Side-chain swaps in a minibinder against a FeoA-like domain

A binder at this site has to cover nonpolar side chains, satisfy the backbone hydrogen-bonding groups of an exposed strand, and accommodate the charged residues nearby. The target is a ferrous iron transporter FeoA-like domain-containing protein from Bacillota, and its partner is a 94-residue minibinder. All structures and binding outcomes here are computational estimates, and none has been measured.

Target sequence: MVQPWNLAALGEGESGYVISVSTHPALKHRLEDLGLIPGTRVTCMARSPAGDPCAYLIRGALIALRQADAREIALRPAQEWRG

Starting binder: SDEIIKKYKEAFEQYSEEQKEAIRLFKKVLRRLKGPEEKEVTEEEKEVIRRVKRLFPTAEGFLKVFFSVIATLRKEDGPDFFVFPEKNWRVIMN

This is the structural model for those sequences.
């Protein structure tokens, strides 16, 4: 059974698809306005050497997000089925 | 959080005066370029970005500076996240 990922678990260059955004309501609304909604593909662009924050690509935009918030964004791994 | 900022401040104090000045200017640039709206990057701002890349020539060194500035701005301004539209982050990162 595939275990759920979250955005904080992506390594650099890895992608996943959003399952849910369970961050604080104000942050959730801002993220949804950027298109971070179920089904959206997200890629980890860079991880901070200190571990926080990290940069993510969402619909062409780059966001810097704290890991505490990224842990509250559930992802499924990108499908490699047609490999 | 405060521990991450302390680590960045300690690293900052070891940089040369040229590196410190470039980082201060870079902070001004990133503060202006963050946000959902695309903004034209001025030639002066592009020169600041080039100067930082010249003074921190490895990808890891540049990223350490980039994230240290983001962490500092987040503490000062208090936003939950920073967003850079595609044209803006491509000038910054490439």
């Amino acid at each position: 059974m595939v275990q759920p990922w979250n955005l904080a678990a992506l390594g650099e260059g890895e992608s996943g698809y959003v399952i849910s955004v369970s961050t604080h309501p104000a942050l959730k609304h801002r993220l949804e306005d950027l298109g971070l909604i179920p089904g959206t593909r997200v890629t980890c662009m860079a991880r901070s050497p200190a571990g926080d924050p990290c940069a993510y690509l969402i619909r062409g935009a780059l966001i810097a997000l704290r890991q505490a918030d990224a842990r509250e964004i559930a992802l499924r791994p990108a499908q490699e089925w047609r490999g | 959080s405060d521990e991450i900022i302390k680590k960045y401040k300690e690293a900052f104090e070891q940089y040369s005066e040229e590196q410190k000045e470039a980082i201060r200017l870079f902070k001004k640039v990133l503060r202006r370029l963050k946000g959902p709206e695309e903004k034209e990057v001025t030639e002066e701002e592009k020169e600041v970005i080039r100067r930082v890349k010249r003074l921190f020539p490895t990808a890891e060194g540049f990223l350490k500076v980039f994230f240290s500035v983001i962490a500092t701005l987040r503490k000062e301004d208090g936003p939950d996240f920073f967003v850079f539209p595609e044209k803006n982050w491509r000038v910054i990162m490439n």

In the starting model, binder F82 and F84 form backbone hydrogen bonds with target A64 and L62. Binder F81 lies among target L27, R30, L31, L34, I63 and L65. Binder F67 covers target A46, R47, S48, P53, C54 and A55, and binder W89 rests against target M45, L57, A61 and L62. Each mutant is made from, and compared with, the best design so far, called the parent. All swaps are in the binder.

F84→M, in the binder's strand, is predicted to bind far more tightly and becomes the parent. Methionine keeps the backbone hydrogen bond with target L62 and adds packing against that leucine, perhaps because a flexible nonpolar chain fits where a rigid ring cannot. Elsewhere, binder E60 and L63 reach target P49 and binder Y8 bonds to the backbone of target D52, while binder R74 and W89 lose hydrogen bonds to the target backbone.

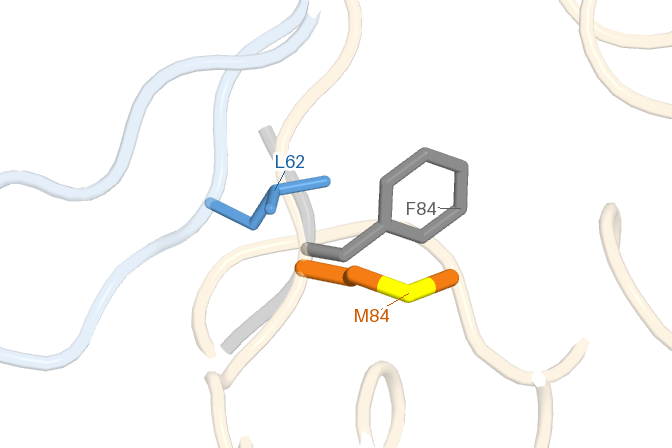
F84→M beside target L62, with the old side chain gray, the new one orange and the target blue. The close-ups each come from a single predicted structure, whose polar contacts are dashed; only those that persist from model to model count as bonds in the text.

E60→K, in helix 4, leaves computed binding about the same, and the parent stays. Lysine lies against target P49 just as glutamate does. Proline is uncharged, so this contact probably uses the hydrocarbon part of either side chain and depends little on the charge at its tip.

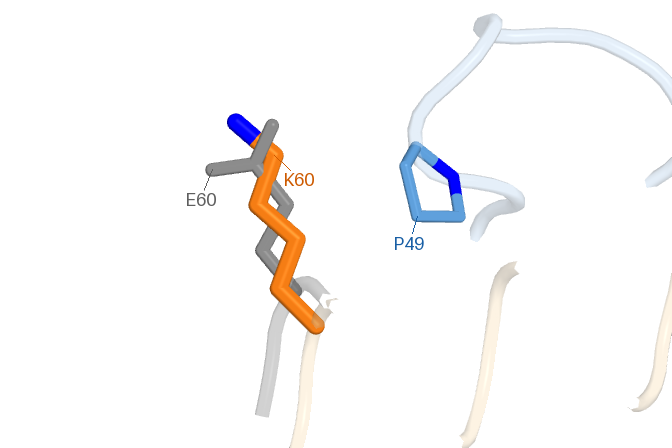
E60→K next to target P49.

R74→K, also in helix 4, comes out level and is not kept. Arginine rests against target R66, bringing two positive charges close, whereas lysine only grazes target A64. Relief from repulsion may offset the lost packing.

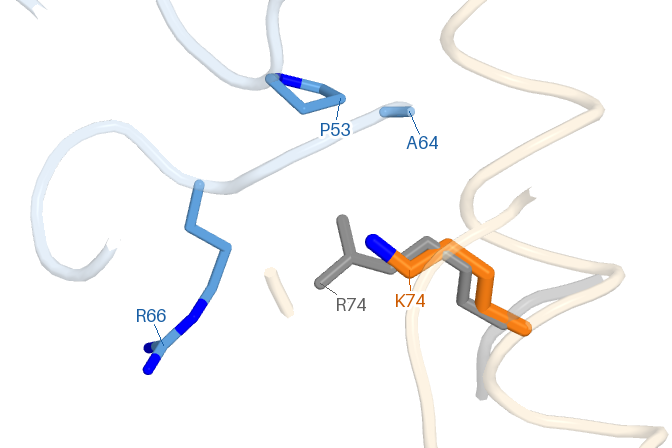
R74→K with target P53, A64 and R66.

For D80→N, in the loop before the strand, the predicted effect is neutral, so aspartate remains. Both side chains touch target L27. They are similar in shape, and a contact with leucine is unlikely to need the negative charge.

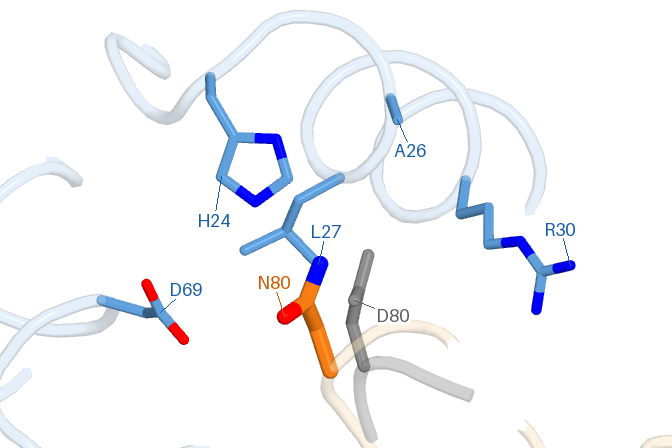
D80→N among target H24, A26, L27, R30 and D69.

R51→K, in helix 3, makes little difference to predicted binding and is set aside. Neither residue has a lasting contact with the target, and the swap preserves the charge. Binder F67 loses touch with target R47, at no apparent cost.

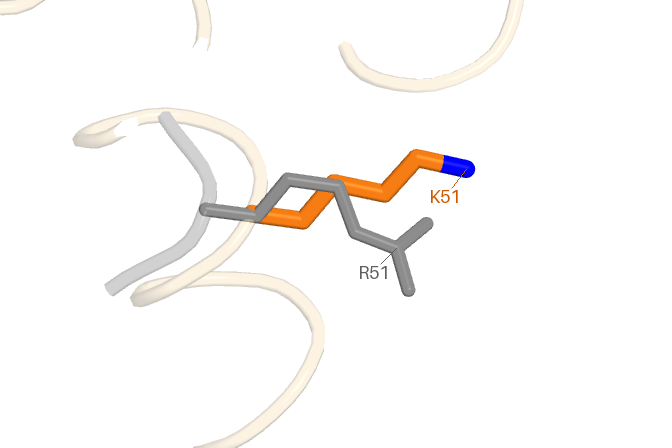
R51→K, with no target residue near enough to draw.

F67→Q/F82→R, in helix 4 and the strand, comes out far behind in the prediction and is dropped. The mutant cannot be placed reliably on the target, so its contacts are unknown. In the parent, F67 covers the patch around target S48 and P53, and F82 pairs with target A64. Trading aromatic rings for polar and charged groups plausibly disturbs both regions, but the two effects cannot be separated.

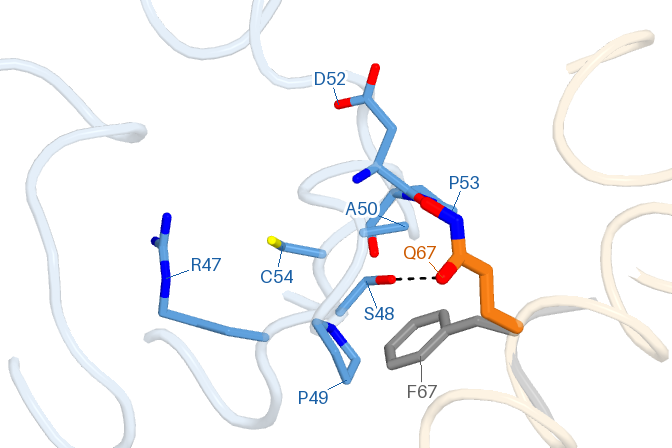
The F67→Q swap with target R47, S48, P49, P53 and C54.

With P85→S, at the end of the strand, computed binding goes up, and this mutant becomes the parent. Proline brushes target G60 and A61, and serine is just as lightly engaged with target G60 and L62. Binder P36 also gains a contact with target L34. The local contacts explain little, though removing the proline ring may let the strand settle more comfortably.

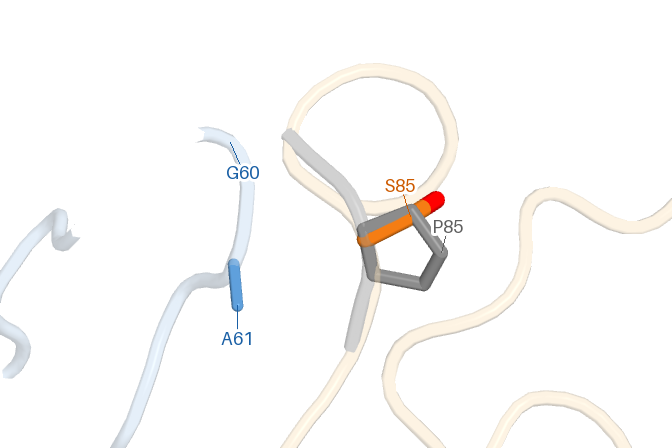
P85→S near target G60 and A61.

E17→P, in helix 2, is predicted to bind about as well as the parent and is not carried forward. Position 17 makes no stable target contact in either form. Binder V83 picks up target L34 and binder W89 picks up target A46 and A55, so extra contacts in a model need not mean an advantage.

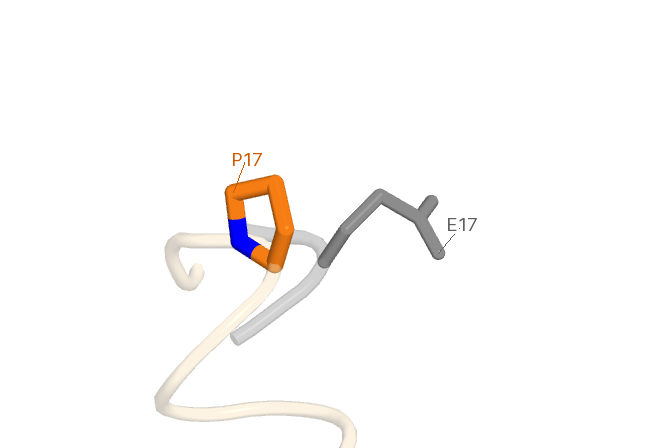
E17→P, with no target residue within drawing distance.

Y8→A/E86→R, in helices 1 and 5, is predicted to diminish binding, and the parent stands. Tyrosine touches target A50 and hydrogen-bonds to the backbone of target D52, and alanine gives up both. Arginine at 86 keeps the backbone bond with target G60 and the contact with target L57, but loses the packing against that glycine. Binder M84 also loses its packing with target L62. Either swap could be responsible.

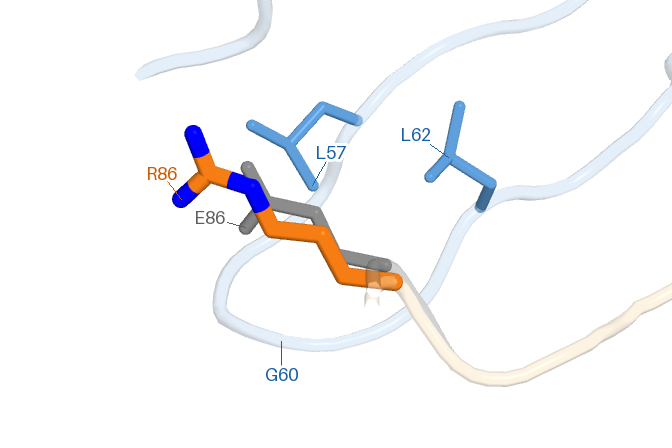
The E86→R swap with target L57, G60 and L62.

V83→Y, in the middle of the strand, has a strongly negative predicted effect and is discarded. Valine sits against target I63. Tyrosine touches both target I63 and L34, while binder P36 loses its contact with that leucine. The large ring may crowd a space suited to a compact side chain, and valine's branched shape also favors strand geometry.

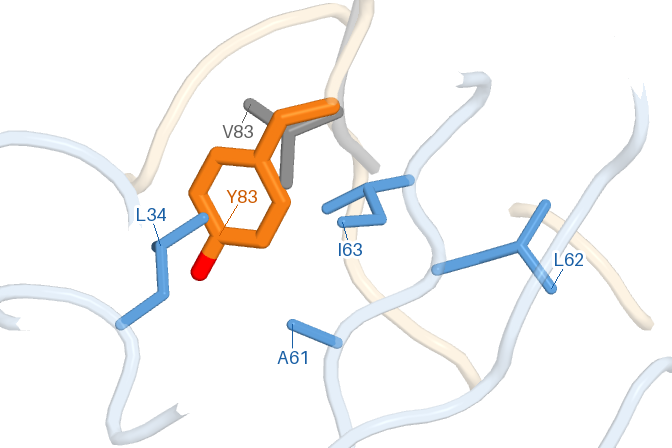
V83→Y among target L34, A61, L62 and I63.

With E60→D/F82→D, in helix 4 and the strand, computed binding goes down sharply, and neither swap is kept. Position 60 still touches target P49 and position 82 still pairs with target A64, so the direct contacts do not explain the drop. Elsewhere, binder P36 and M84 lose packing and binder Y8 loses its bond to target D52. Aspartate is a poor strand former and may unsettle position 82, although that swap is not tested alone.

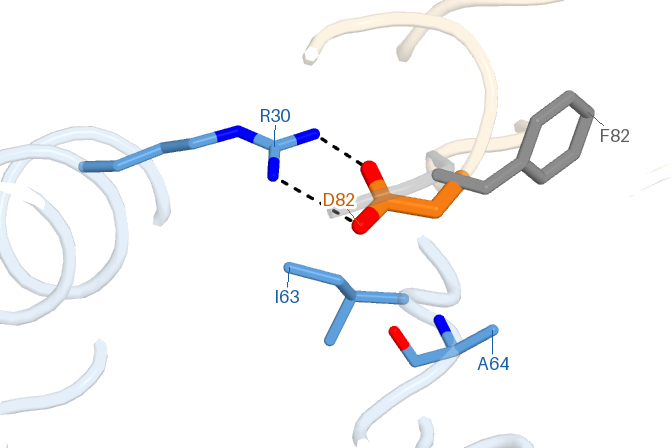
The F82→D swap with target R30, I63 and A64.

K75→D/W89→F, in helices 4 and 5, ties with the parent in the prediction and is not adopted. Lysine at 75 has no consistent partner, whereas aspartate forms a salt bridge with target R66. Phenylalanine keeps tryptophan's contacts with target M45 and L62, suggesting that a smaller nonpolar ring can serve. Both swaps may be neutral, or a gain from one may hide a loss from the other.

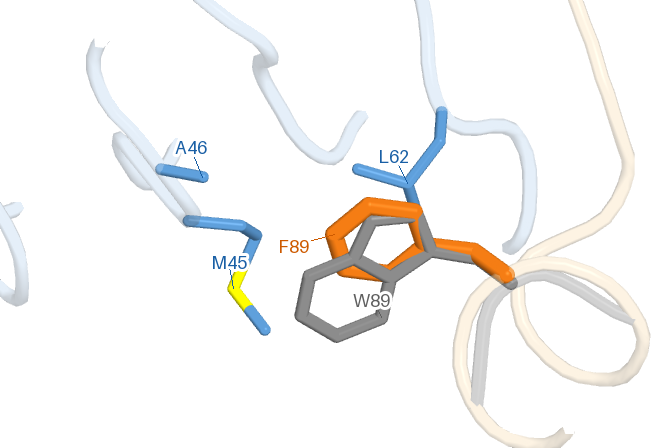
The W89→F swap with target M45, A46 and L62.

K64→F/K75→D, both in helix 4, is predicted to boost binding, and both swaps pass into the parent. Position 64 only skims target P49 before and after, while D75 again bridges to target R66. Binder D2 also pairs with that arginine, and binder I4 gains target A50 and P53, although binder Y8 loses its bond to target D52 and binder M84 its packing with target L62. Removing two lysines and adding an acid may suit this arginine-bearing surface, but neither swap can be credited alone.

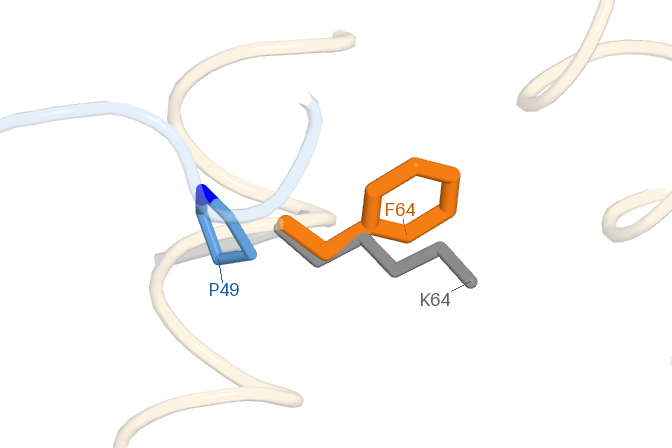
The K64→F swap near target P49.

P79→D, in the loop before the strand, comes out ahead in the prediction and becomes the parent. Proline leans on target R30, whereas aspartate lies at the edge of contact with both target R30 and R66. Its neighbor, binder D80, gains a backbone hydrogen bond to target R66. A more flexible loop and a negative charge near two arginines are both plausible reasons.

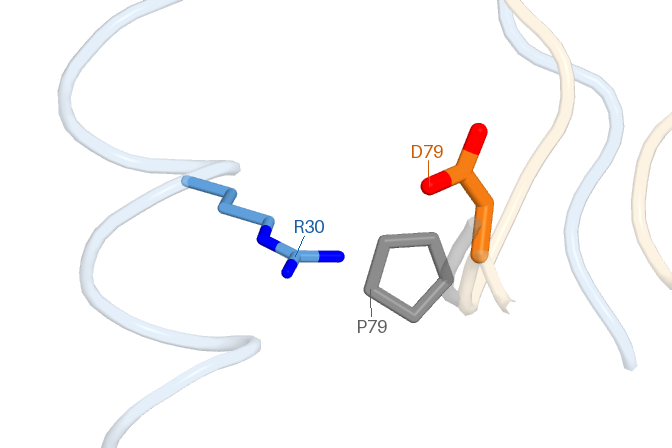
P79→D beside target R30.

F67→Y, in helix 4, is predicted to bind more weakly, so phenylalanine stays. Tyrosine keeps target S48, P53 and A55 but loses target A46, R47 and C54, and binder W89 loses target M45. The only chemical addition is a hydroxyl, which suggests that the patch has little room for a polar group at the ring's tip.

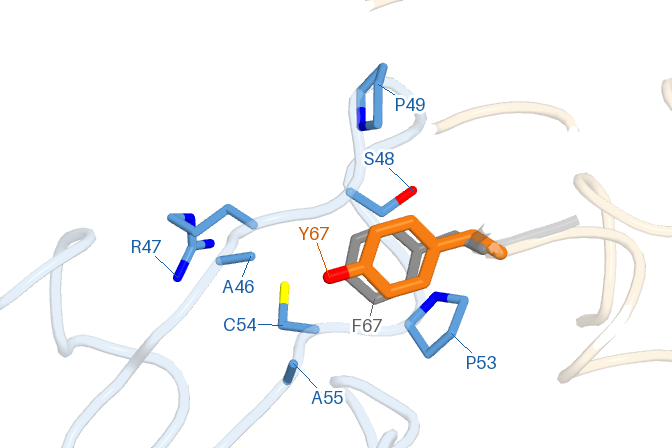
F67→Y with target A46, R47, S48, P53, C54 and A55.

P36→E, in a binder loop, has no appreciable predicted effect, and the parent is retained. Glutamate meets target L34 as proline does, presumably through its methylene groups. Contacts of binder I4 and Y8 shift along the target loop from S48 to P53 without evident benefit.

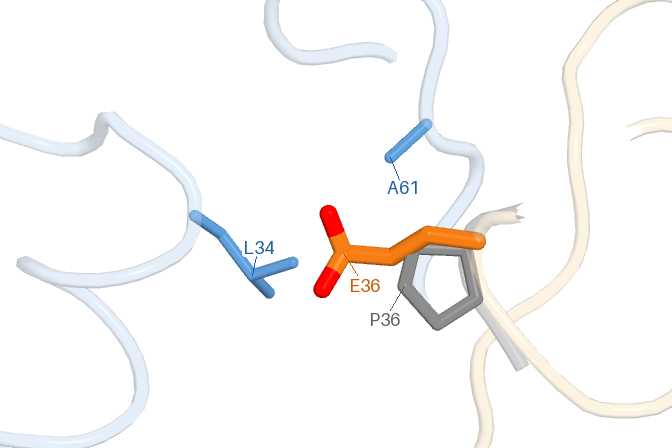
P36→E near target L34 and A61.

For F67→L/D75→Q, both in helix 4, the predicted effect is negative, and the pair is dropped. Of the broad patch under phenylalanine, leucine reaches only target S48 and P53, and glutamine gives up the salt bridge with target R66. Binder L63, F64 and A71 gain contacts nearby, apparently without making up the difference. Reduced coverage and the lost charge pair could each contribute.

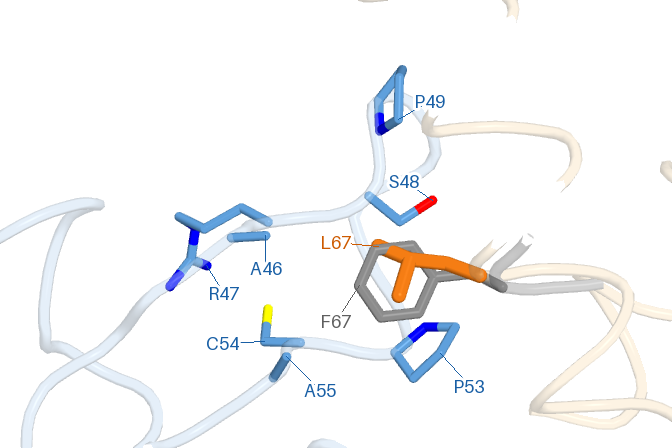
The F67→L swap with target A46, R47, S48, P53, C54 and A55.

W89→H, in helix 5, falls far behind in the prediction and is not kept. In the parent, tryptophan spans target M45, A46, A55 and L62. The histidine mutant has no dependable modelled position on the target, so its contacts cannot be compared. A small, polar ring is probably a poor match for this nonpolar surface.

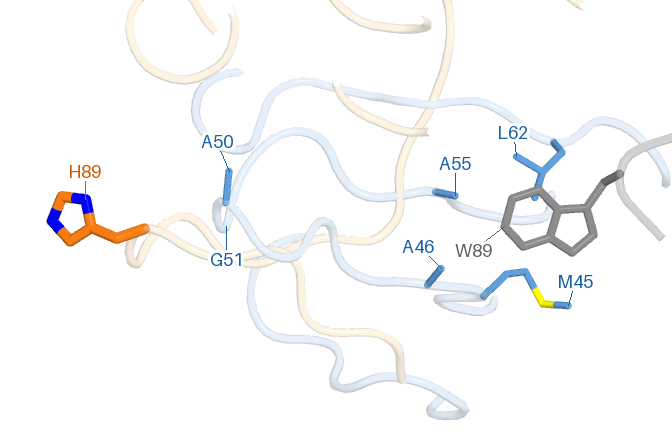
W89→H laid onto the parent's pose, with target M45, A46, A55 and L62.

The best design overall carries K64→F/K75→D/P79→D/F84→M/P85→S. It is predicted to bind far more tightly than the starting binder, and its interface is modelled with confidence.

Final binder: SDEIIKKYKEAFEQYSEEQKEAIRLFKKVLRRLKGPEEKEVTEEEKEVIRRVKRLFPTAEGFLFVFFSVIATLRDEDGDDFFVMSEKNWRVIMN

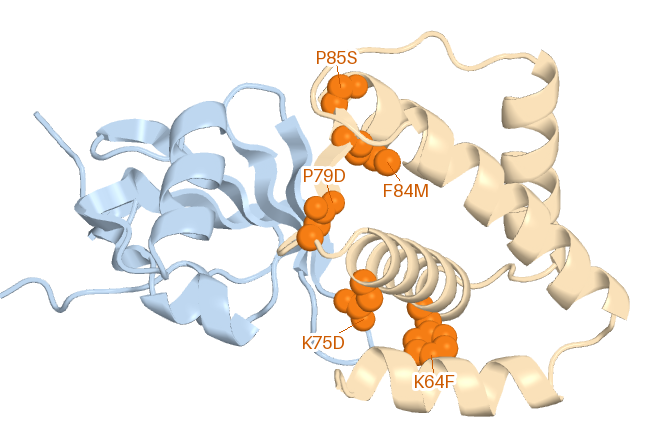
The whole final complex, with the target pale blue, the binder pale orange and side chains that differ from the start as orange spheres.

The predictions favor a binder that pairs its strand with the target backbone and covers the neighboring nonpolar patches. Binder positions 82, 84 and 86 hydrogen-bond to target A64, L62 and G60. Along this stretch, the preferred side chains are compact valine over tyrosine at 83, flexible methionine over phenylalanine at 84, and serine over proline at 85. Binder F67, F81 and W89 provide the broadest packing. Position 67 fares best with phenylalanine, and position 89 with a nonpolar aromatic ring, either tryptophan or, on the evidence of one double mutant, phenylalanine. The case for F81 rests on its contacts alone, since it is never swapped.

Around this core, the predictions favor acidic binder residues near target R30 and R66. In the final model, binder D2 and D75 pair with target R66 and binder D80 with target R30, with binder D79 alongside. Binder positions 17, 36, 51, 60, 74 and 80 tolerate the single swaps tried. The changes to avoid are tyrosine at 67 or 83, histidine at 89 and, less certainly because they come in pairs, a non-aromatic residue at 67, a charged residue at 82, and Y8→A together with E86→R.